Biochemist: The target is a gamma-glutamylcyclotransferase family protein from Planctomycetota.

Target sequence: MDVEEELITIFVYGTLKRGDCRHHVVSRFHFLGEAVTQPVYRLFHLGSYPGLVEVAEDGSEVQGELYAIDPERIREVDEIEGVEAGLYQRVPVQLQSPWRISGAETYLYLGDVSHAKDLGTHWEVAES

Starting minibinder: PRFSETQRVALRIFLREIGRRKGPEAKERAERRFEEVEEAGGTEEAFWRFLAYLEEVAEAPNQ

Structure prediction before any mutation:
């Protein structure tokens, strides 16, 4: 069927990734593949979860995964990511090839990272 | 072999963006090319090459 023009592409970089504790939130949707961001973000360790922030300089190429999600379900993901509470915001994300035109969005962390450890390119699933 | 359901979802997302950036005629041309690639064999390698191709089409300057 040639009508799925409304699917929403989401880049996940933390606890929603395959093998991590909250993966069940996205596991029923289409896993499109692995992706890497343009170097305009930094990834921080916030305890039991990471946070991605946008930066003007010295950003990292952050590794993650892309999922295609039904638009009727995006509010469920937003709730789990704390969007209503102001913890994260869903925004467009800049990805590297071959995903530059995917229209992907991600969850940017809105809190204070001034004392958080910079994780560089990826969140390690095996230590959860 | 045909592309998997998940691969077709990714390709449809890209074709939508082609239509948005380059118009319906460009989307139709890309859809015809998609069919040709799939008929020649919908392998994993063909999928990645075709995504890269669609990316170039969408990002090419007009003309």
């Amino acid at each position: 069927m040639d009508v799925e023009e409304e699917l929403i592409t989401i880049f996940v970089y933390g606890t929603l990734k395959r093998g991590d504790c909250r993966h069940h939130v996205v596991s029923r949707f289409h896993f499109l593949g692995e992706a890497v961001t343009q170097p305009v973000y930094r990834l921080f360790h916030l305890g039991s979860y990471p946070g991605l922030v946008e930066v003007a300089e010295d950003g990292s190429e952050v590794q993650g995964e892309l999922y295609a999600i039904d638009p009727e379900r995006i509010r469920e993901v937003d709730e789990i990511e704390g969007v209503e509470a102001g913890l994260y915001q869903r925004v467009p994300v800049q990805l590297q090839s071959p995903w530059r035109i995917s229209g992907a969005e991600t969850y940017l962390y809105l809190g204070d990272v001034s004392h958080a450890k910079d994780l560089g390119t990826h969140w390690e699933v095996a230590e959860s | 072999p045909r592309f998997s359901e998940t691969q077709r979802v990714a390709l449809r997302i890209f074709l939508r963006e082609i239509g948005r950036r380059k118009g319906p005629e460009a989307k139709e041309r890309a859809e015809r090319r998609f069919e040709e690639v799939e008929e020649a064999g919908g392998t994993e390698e063909a999928f990645w090459r075709f995504l890269a191709y669609l990316e170039e089409v969408a990002e090419a300057p007009n003309q």

Structural biologist: Every structure and binding outcome here is computed, and none is measured.

Biochemist: Round one gives the binder aspartate in place of Glu5, leucine in place of Val9 and phenylalanine in place of Glu17. What happens?

Structural biologist: Glu5 and Val9 touch the target's His30, and Glu17 its Ile101. The variant is predicted to bind far more weakly. Leu9 adds target Leu7 and Leu32, and Phe17 keeps Ile101, but Asp5 loses His30, perhaps being too short.

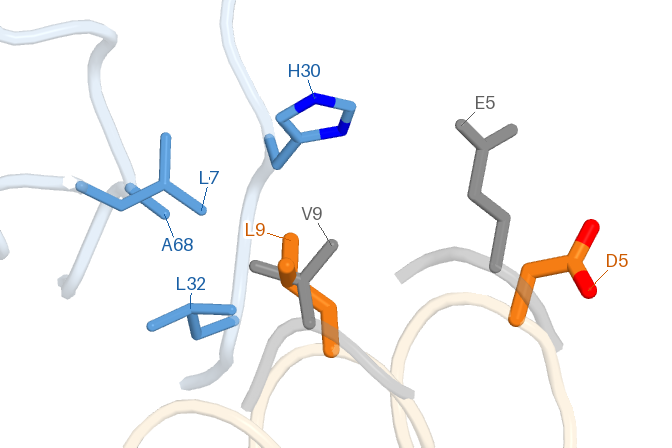
Leucine in place of Val9 and aspartate in place of Glu5 near target Leu7, His30 and Leu32, with old side chains gray, new ones orange and target residues blue. Each close-up shows one of several predicted models, with close polar atoms joined by dashes; some don't hold up in repeat predictions, and the text doesn't count them.

Biochemist: What about glutamate in place of Ile13 and valine in place of Leu51?

Structural biologist: Ile13 rests on the target's Ser102, and Leu51 on its Pro98 and Trp99. The pair is predicted to be deleterious. Glu13 hydrogen-bonds to the backbone of target Leu7, while Val51 and the binder's Ala10 both lose Trp99. Thinner hydrophobic cover may outweigh the new bond.

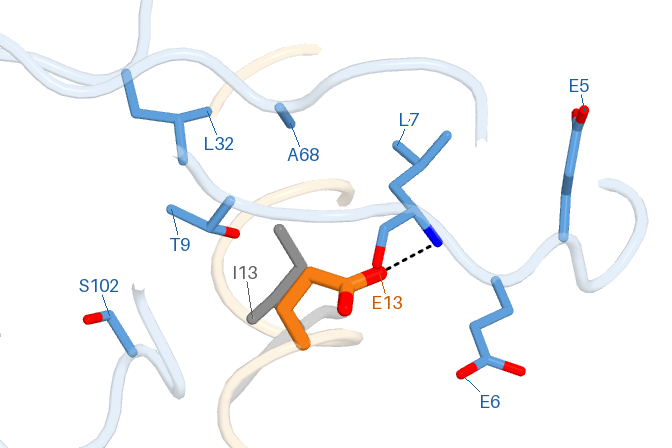
Glutamate in place of Ile13, with target Leu7, Leu32 and Ser102.

Biochemist: And glutamine in place of Glu17, with arginine in place of Glu35?

Structural biologist: Glu17 lies against target Ile101, while Glu35 has no lasting contact. This design is predicted to bind more weakly. Gln17 keeps Ile101 and Arg35 stays free, yet the binder's Leu51 leaves target Pro98 and Trp99, for no evident reason.

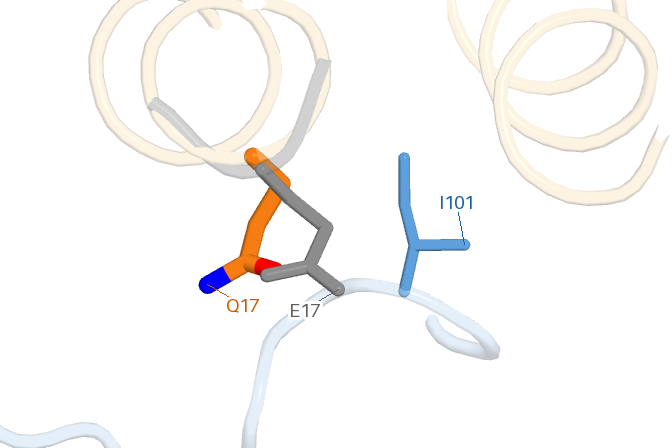
Glutamine in place of Glu17, beside target Ile101.

Biochemist: Next come serine in place of Glu55 and arginine in place of Glu59.

Structural biologist: Both glutamates form salt bridges with the target's Arg100. Glu55 also hydrogen-bonds to its Ser97 and the backbone of Trp99 and Arg100. The change is predicted to be strongly deleterious, and no reliable binding mode emerges. Serine probably cannot span that network, and Arg59 could repel Arg100.

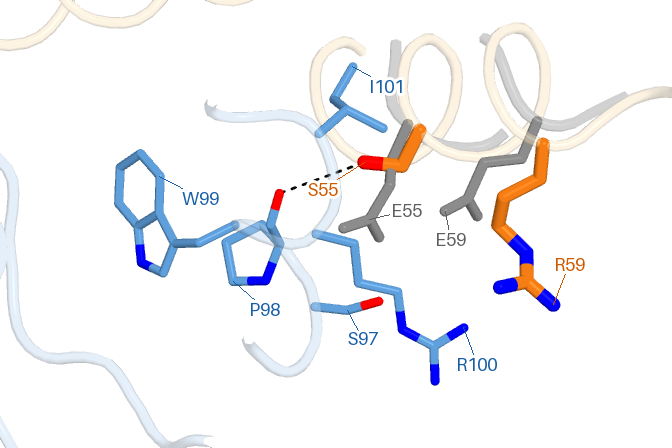
Serine in place of Glu55 and arginine in place of Glu59, with target Ser97 through Ile101.

Biochemist: How do leucine in place of Ile13 and serine in place of Ala58 fare?

Structural biologist: Ile13 meets target Ser102, and Ala58 target Ile101. The variant is predicted to bind much more weakly. Leu13 only grazes the target, and Ser58 sets a polar group against Ile101, which the binder's Glu59 stops touching. Either could loosen the fit.

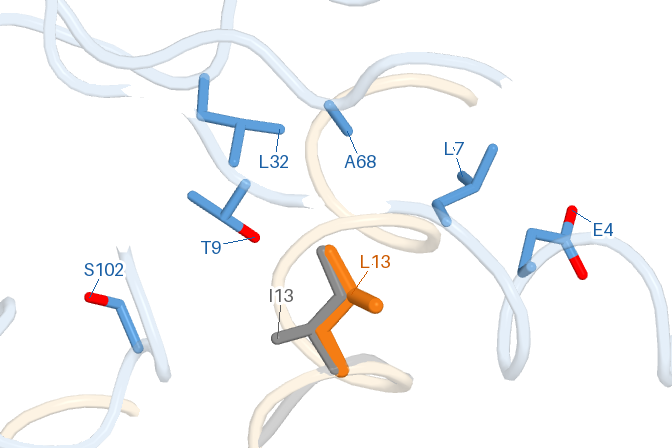
Leucine in place of Ile13, among target Leu7, Thr9, Leu32 and Ser102.

Biochemist: Suppose we have serine in place of Thr6 and tyrosine in place of Arg16?

Structural biologist: Thr6 touches the target's Leu32, and Arg16 hydrogen-bonds to the backbone of its Glu5 and Leu7. The effect is predicted to be neutral, so the starting design remains the reference. Ser6 bonds to the backbone of target Phe31 and Tyr16 leans on target Glu4, possibly offsetting the losses.

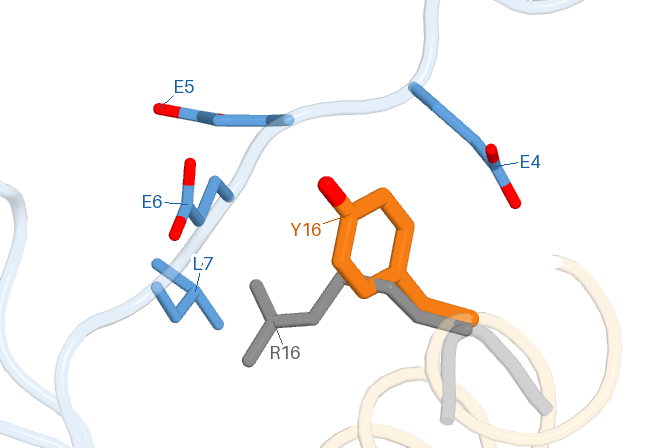
Tyrosine in place of Arg16, with target Glu4 through Leu7.

Biochemist: Now histidine in place of Phe14, arginine in place of Lys27 and leucine in place of Ala52?

Structural biologist: Phe14 covers the target's Pro98, Trp99, Ile101 and Ser102, Lys27 pairs with its Glu5, and Ala52 makes no regular contact. The trio is predicted to be beneficial and becomes the reference. His14 retains most of the ring packing and hydrogen-bonds to Pro98's backbone, Leu52 reaches Pro98, and Arg27 has no steady partner. A closer grip on that loop may be the reason, though no replacement is isolated.

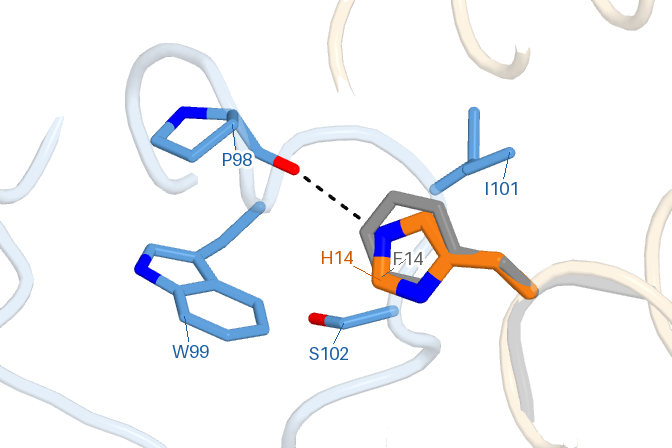
Histidine in place of Phe14, with target Pro98, Trp99, Ile101 and Ser102.

Biochemist: What of lysine in place of Glu17 and arginine in place of Glu55?

Structural biologist: Glu17 contacts target Ile101, and Glu55 grips the loop around target Arg100. The result is predicted to be severely deleterious, with no dependable placement of the binder. Arginine cannot accept Glu55's hydrogen bonds, and both positive charges may clash with Arg100.

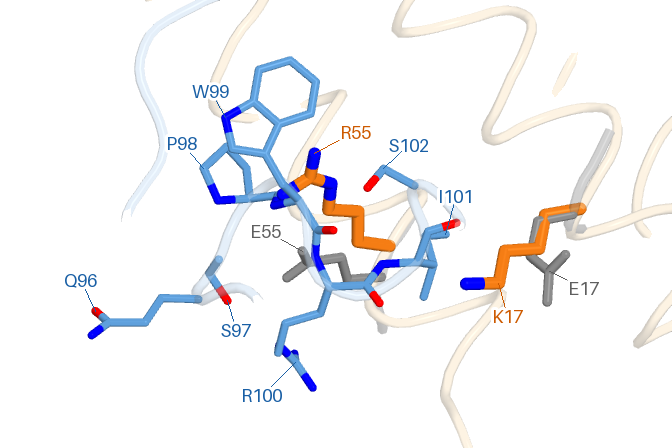
Arginine in place of Glu55 and lysine in place of Glu17, overlaid on the reference's pose, with target Gln96 through Ser102.

Biochemist: And aspartate in place of Glu17, plus glycine in place of Leu51?

Structural biologist: Glu17 meets the target's Ile101, and Leu51 its Pro98 and Trp99. This variant is predicted to bind far more weakly, and its position is uncertain. Glycine removes a hydrophobic side chain and may destabilize the third helix, while aspartate offers less reach.

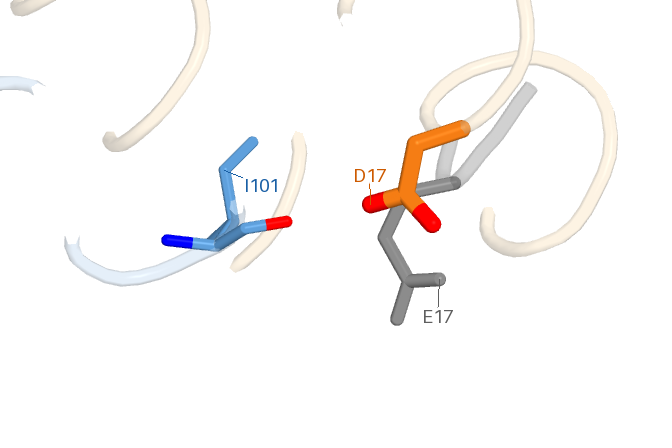
Aspartate in place of Glu17, near target Ile101.

Biochemist: The next round has alanine in place of Glu39 and tyrosine in place of Leu52.

Structural biologist: Glu39 has no stable target contact, and Leu52 touches target Pro98. The design is predicted to bind more tightly, making it the new reference. Ala39 stays free, while Tyr52 covers target Ser97 as well as Pro98. Aromatic rings sit well against proline, which may explain it, although Ala39 could contribute.

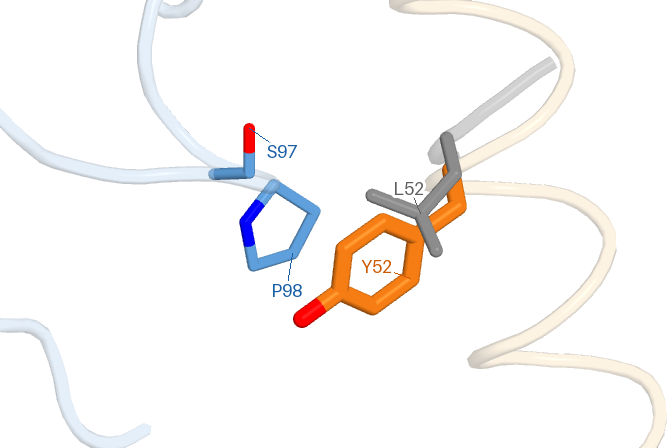
Tyrosine in place of Leu52, with target Ser97 and Pro98.

Biochemist: What about methionine in place of both Ile13 and Glu59?

Structural biologist: Ile13 touches the target's Ser102, and Glu59 pairs with its Arg100 and touches Ile101. These replacements are predicted to be neutral and are not kept. Met13 adds target Thr9 and Leu32, and Met59 still lies against Arg100 and Ile101. Extra packing may compensate for the lost salt bridge.

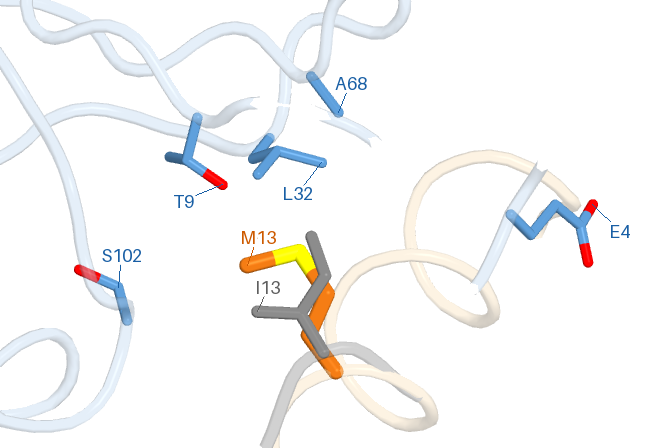
Methionine in place of Ile13, among target Thr9, Leu32 and Ser102.

Biochemist: And tryptophan in place of Thr6, with alanine in place of Ile13?

Structural biologist: Thr6 now hydrogen-bonds to the target's His30 besides touching Leu32, and Ile13 meets its Ser102. The pair is predicted to be strongly deleterious. Trp6 keeps Leu32 but loses the bond, and Ala13 scarcely reaches the target. The binder's Glu55 and Glu59 leave target Ile101, suggesting a shifted fit.

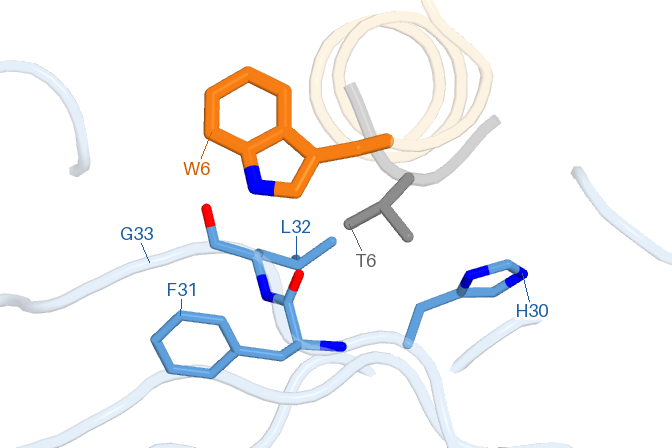
Tryptophan in place of Thr6, with target His30 through Gly33.

Biochemist: How does methionine in place of Ile13 do alongside valine in place of Ala58?

Structural biologist: Ile13 sits on target Ser102, and Ala58 on target Ile101. This combination is predicted to bind much more weakly. Met13 turns toward the target's Glu5 and Leu7. Val58 keeps Ile101, but the binder's Glu55 and Glu59 lose it. Since Met13 is tolerated beside Met59, crowding by valine is plausible, though unproven.

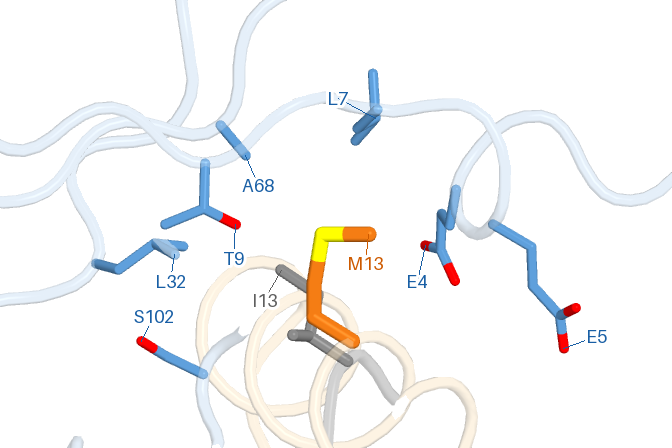
Methionine in place of Ile13, with target Glu5, Leu7 and Ser102.

Biochemist: Then serine in place of both Glu17 and Glu55?

Structural biologist: Glu17 touches target Ile101, and Glu55 spans target Ser97 to Ile101. The change is predicted to be deleterious. Ser17 gains a hydrogen bond to Ile101's backbone, but Ser55 retains only Pro98. The new bond probably cannot repay the lost network.

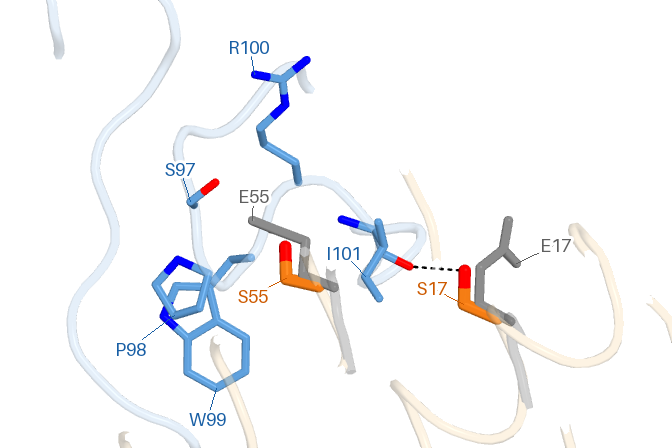
Serine in place of Glu55 and Glu17, with target Ser97 through Ile101.

Biochemist: What follows from valine in place of Arg21 and methionine in place of Glu55?

Structural biologist: Arg21 rests on target Ile101, and Glu55 both packs against and bonds to that loop. The variant is predicted to bind far more weakly. Val21 loses contact, and Met55 preserves much of the packing without the hydrogen bonds or salt bridge. Shape alone seems insufficient there.

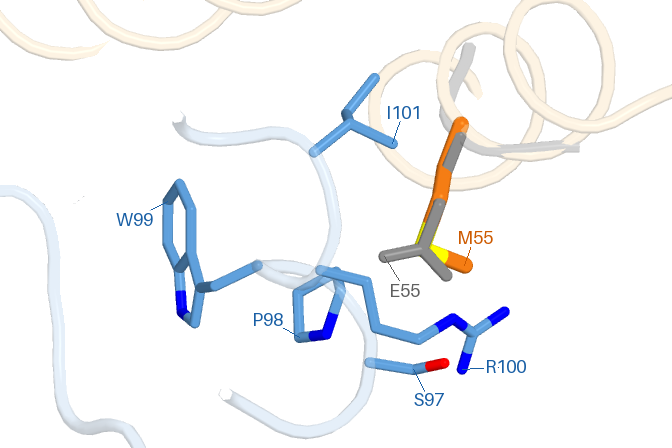
Methionine in place of Glu55, with target Ser97 through Ile101.

Biochemist: And arginine in place of Leu54, with tyrosine in place of Glu55?

Structural biologist: Leu54 just brushes target Ile101, while Glu55 holds the same loop. Together the replacements are predicted to be severely deleterious, and no trustworthy arrangement appears. Tyrosine likely cannot reproduce the carboxylate's bonds, and Arg54 may disturb the binder's own packing.

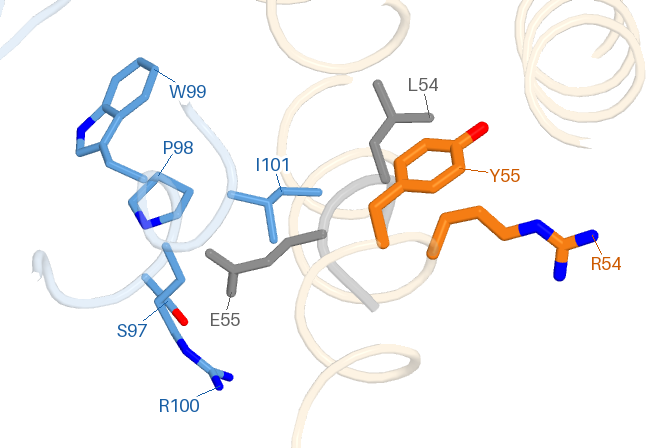
Tyrosine in place of Glu55 and arginine in place of Leu54, with target Ser97 through Ile101.

Biochemist: What about asparagine in place of Thr6 and proline in place of Gly42?

Structural biologist: Thr6 bonds to the target's His30 and touches its Leu32, and Gly42 lies in a binder loop without target contact. The design is predicted to bind more tightly and becomes the reference. Asn6 keeps the bond and packs against target His30 and Phe31, while the binder's Ala10 gains Leu32. Pro42 makes no contact but might stiffen its loop, so either could help.

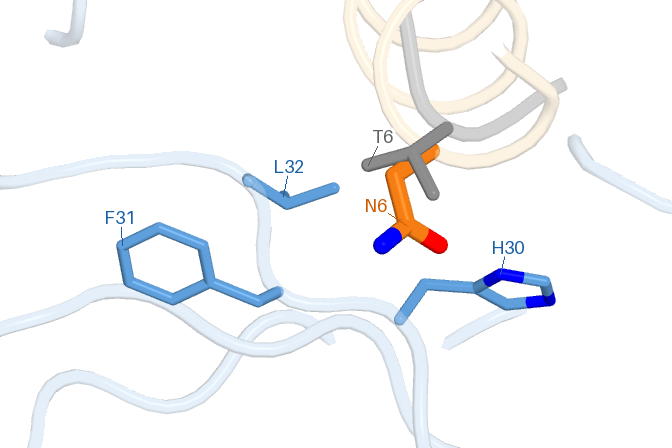
Asparagine in place of Thr6, with target His30, Phe31 and Leu32.

Biochemist: And tyrosine in place of the binder's Glu5, with phenylalanine in place of Glu55?

Structural biologist: Glu5 touches target His30, and Glu55 hydrogen-bonds to the target's Ser97, Trp99 and Arg100. The pair is predicted to be strongly deleterious. Tyr5 keeps His30 and adds a bond to target Glu4, but Phe55 only packs, probably leaving the loop's polar groups unsatisfied.

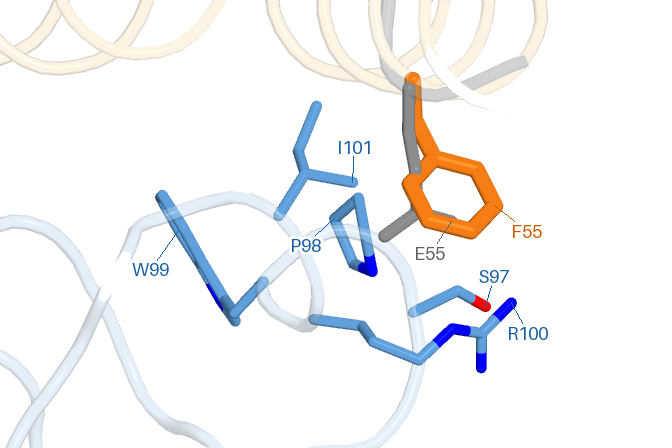
Phenylalanine in place of Glu55, with target Ser97 through Ile101.

Biochemist: Which design is best overall?

Structural biologist: The one carrying Asn6, His14, Arg27, Ala39, Pro42 and Tyr52. It is predicted to bind far more tightly than the start, with a confidently modelled interface.

Final sequence: PRFSENQRVALRIHLREIGRRKGPEARERAERRFEEVEAAGPTEEAFWRFLYYLEEVAEAPNQ

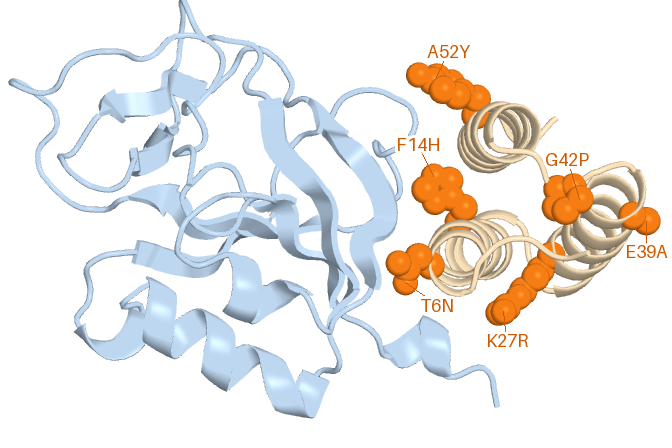
The whole final complex, with the target pale blue, the binder pale orange and side chains that differ from the start as orange spheres.

Biochemist: So what does this target want from a binder?

Structural biologist: The predictions favor a close grip on its loop from Ser97 to Ser102, centered on the hydrogen bonds of the binder's Glu55. They favor binder His14 bonding to the backbone of target Pro98, and Trp48, Leu51 and Tyr52 covering that proline, with Trp48 and Leu51 also on Trp99. Around target Ile101, they favor the binder's small Ala58 and the long side chains of Glu17, Arg21 and Glu59, although methionine at 59 is tolerated alongside Met13.

On the neighboring strand, they favor a modest polar residue, binder Asn6, bonding to target His30, with binder Val9 and Ala10 against Leu32. The binder's Arg12, Arg16 and Arg27 engage the target's acidic Glu4 and Glu5.

Since replacements always come in groups, individual effects remain inferences. Still, the predictions argue against shrinking binder positions 13 or 51, enlarging 58, changing Glu17, bringing positive charge near target Arg100 and, above all, giving up Glu55.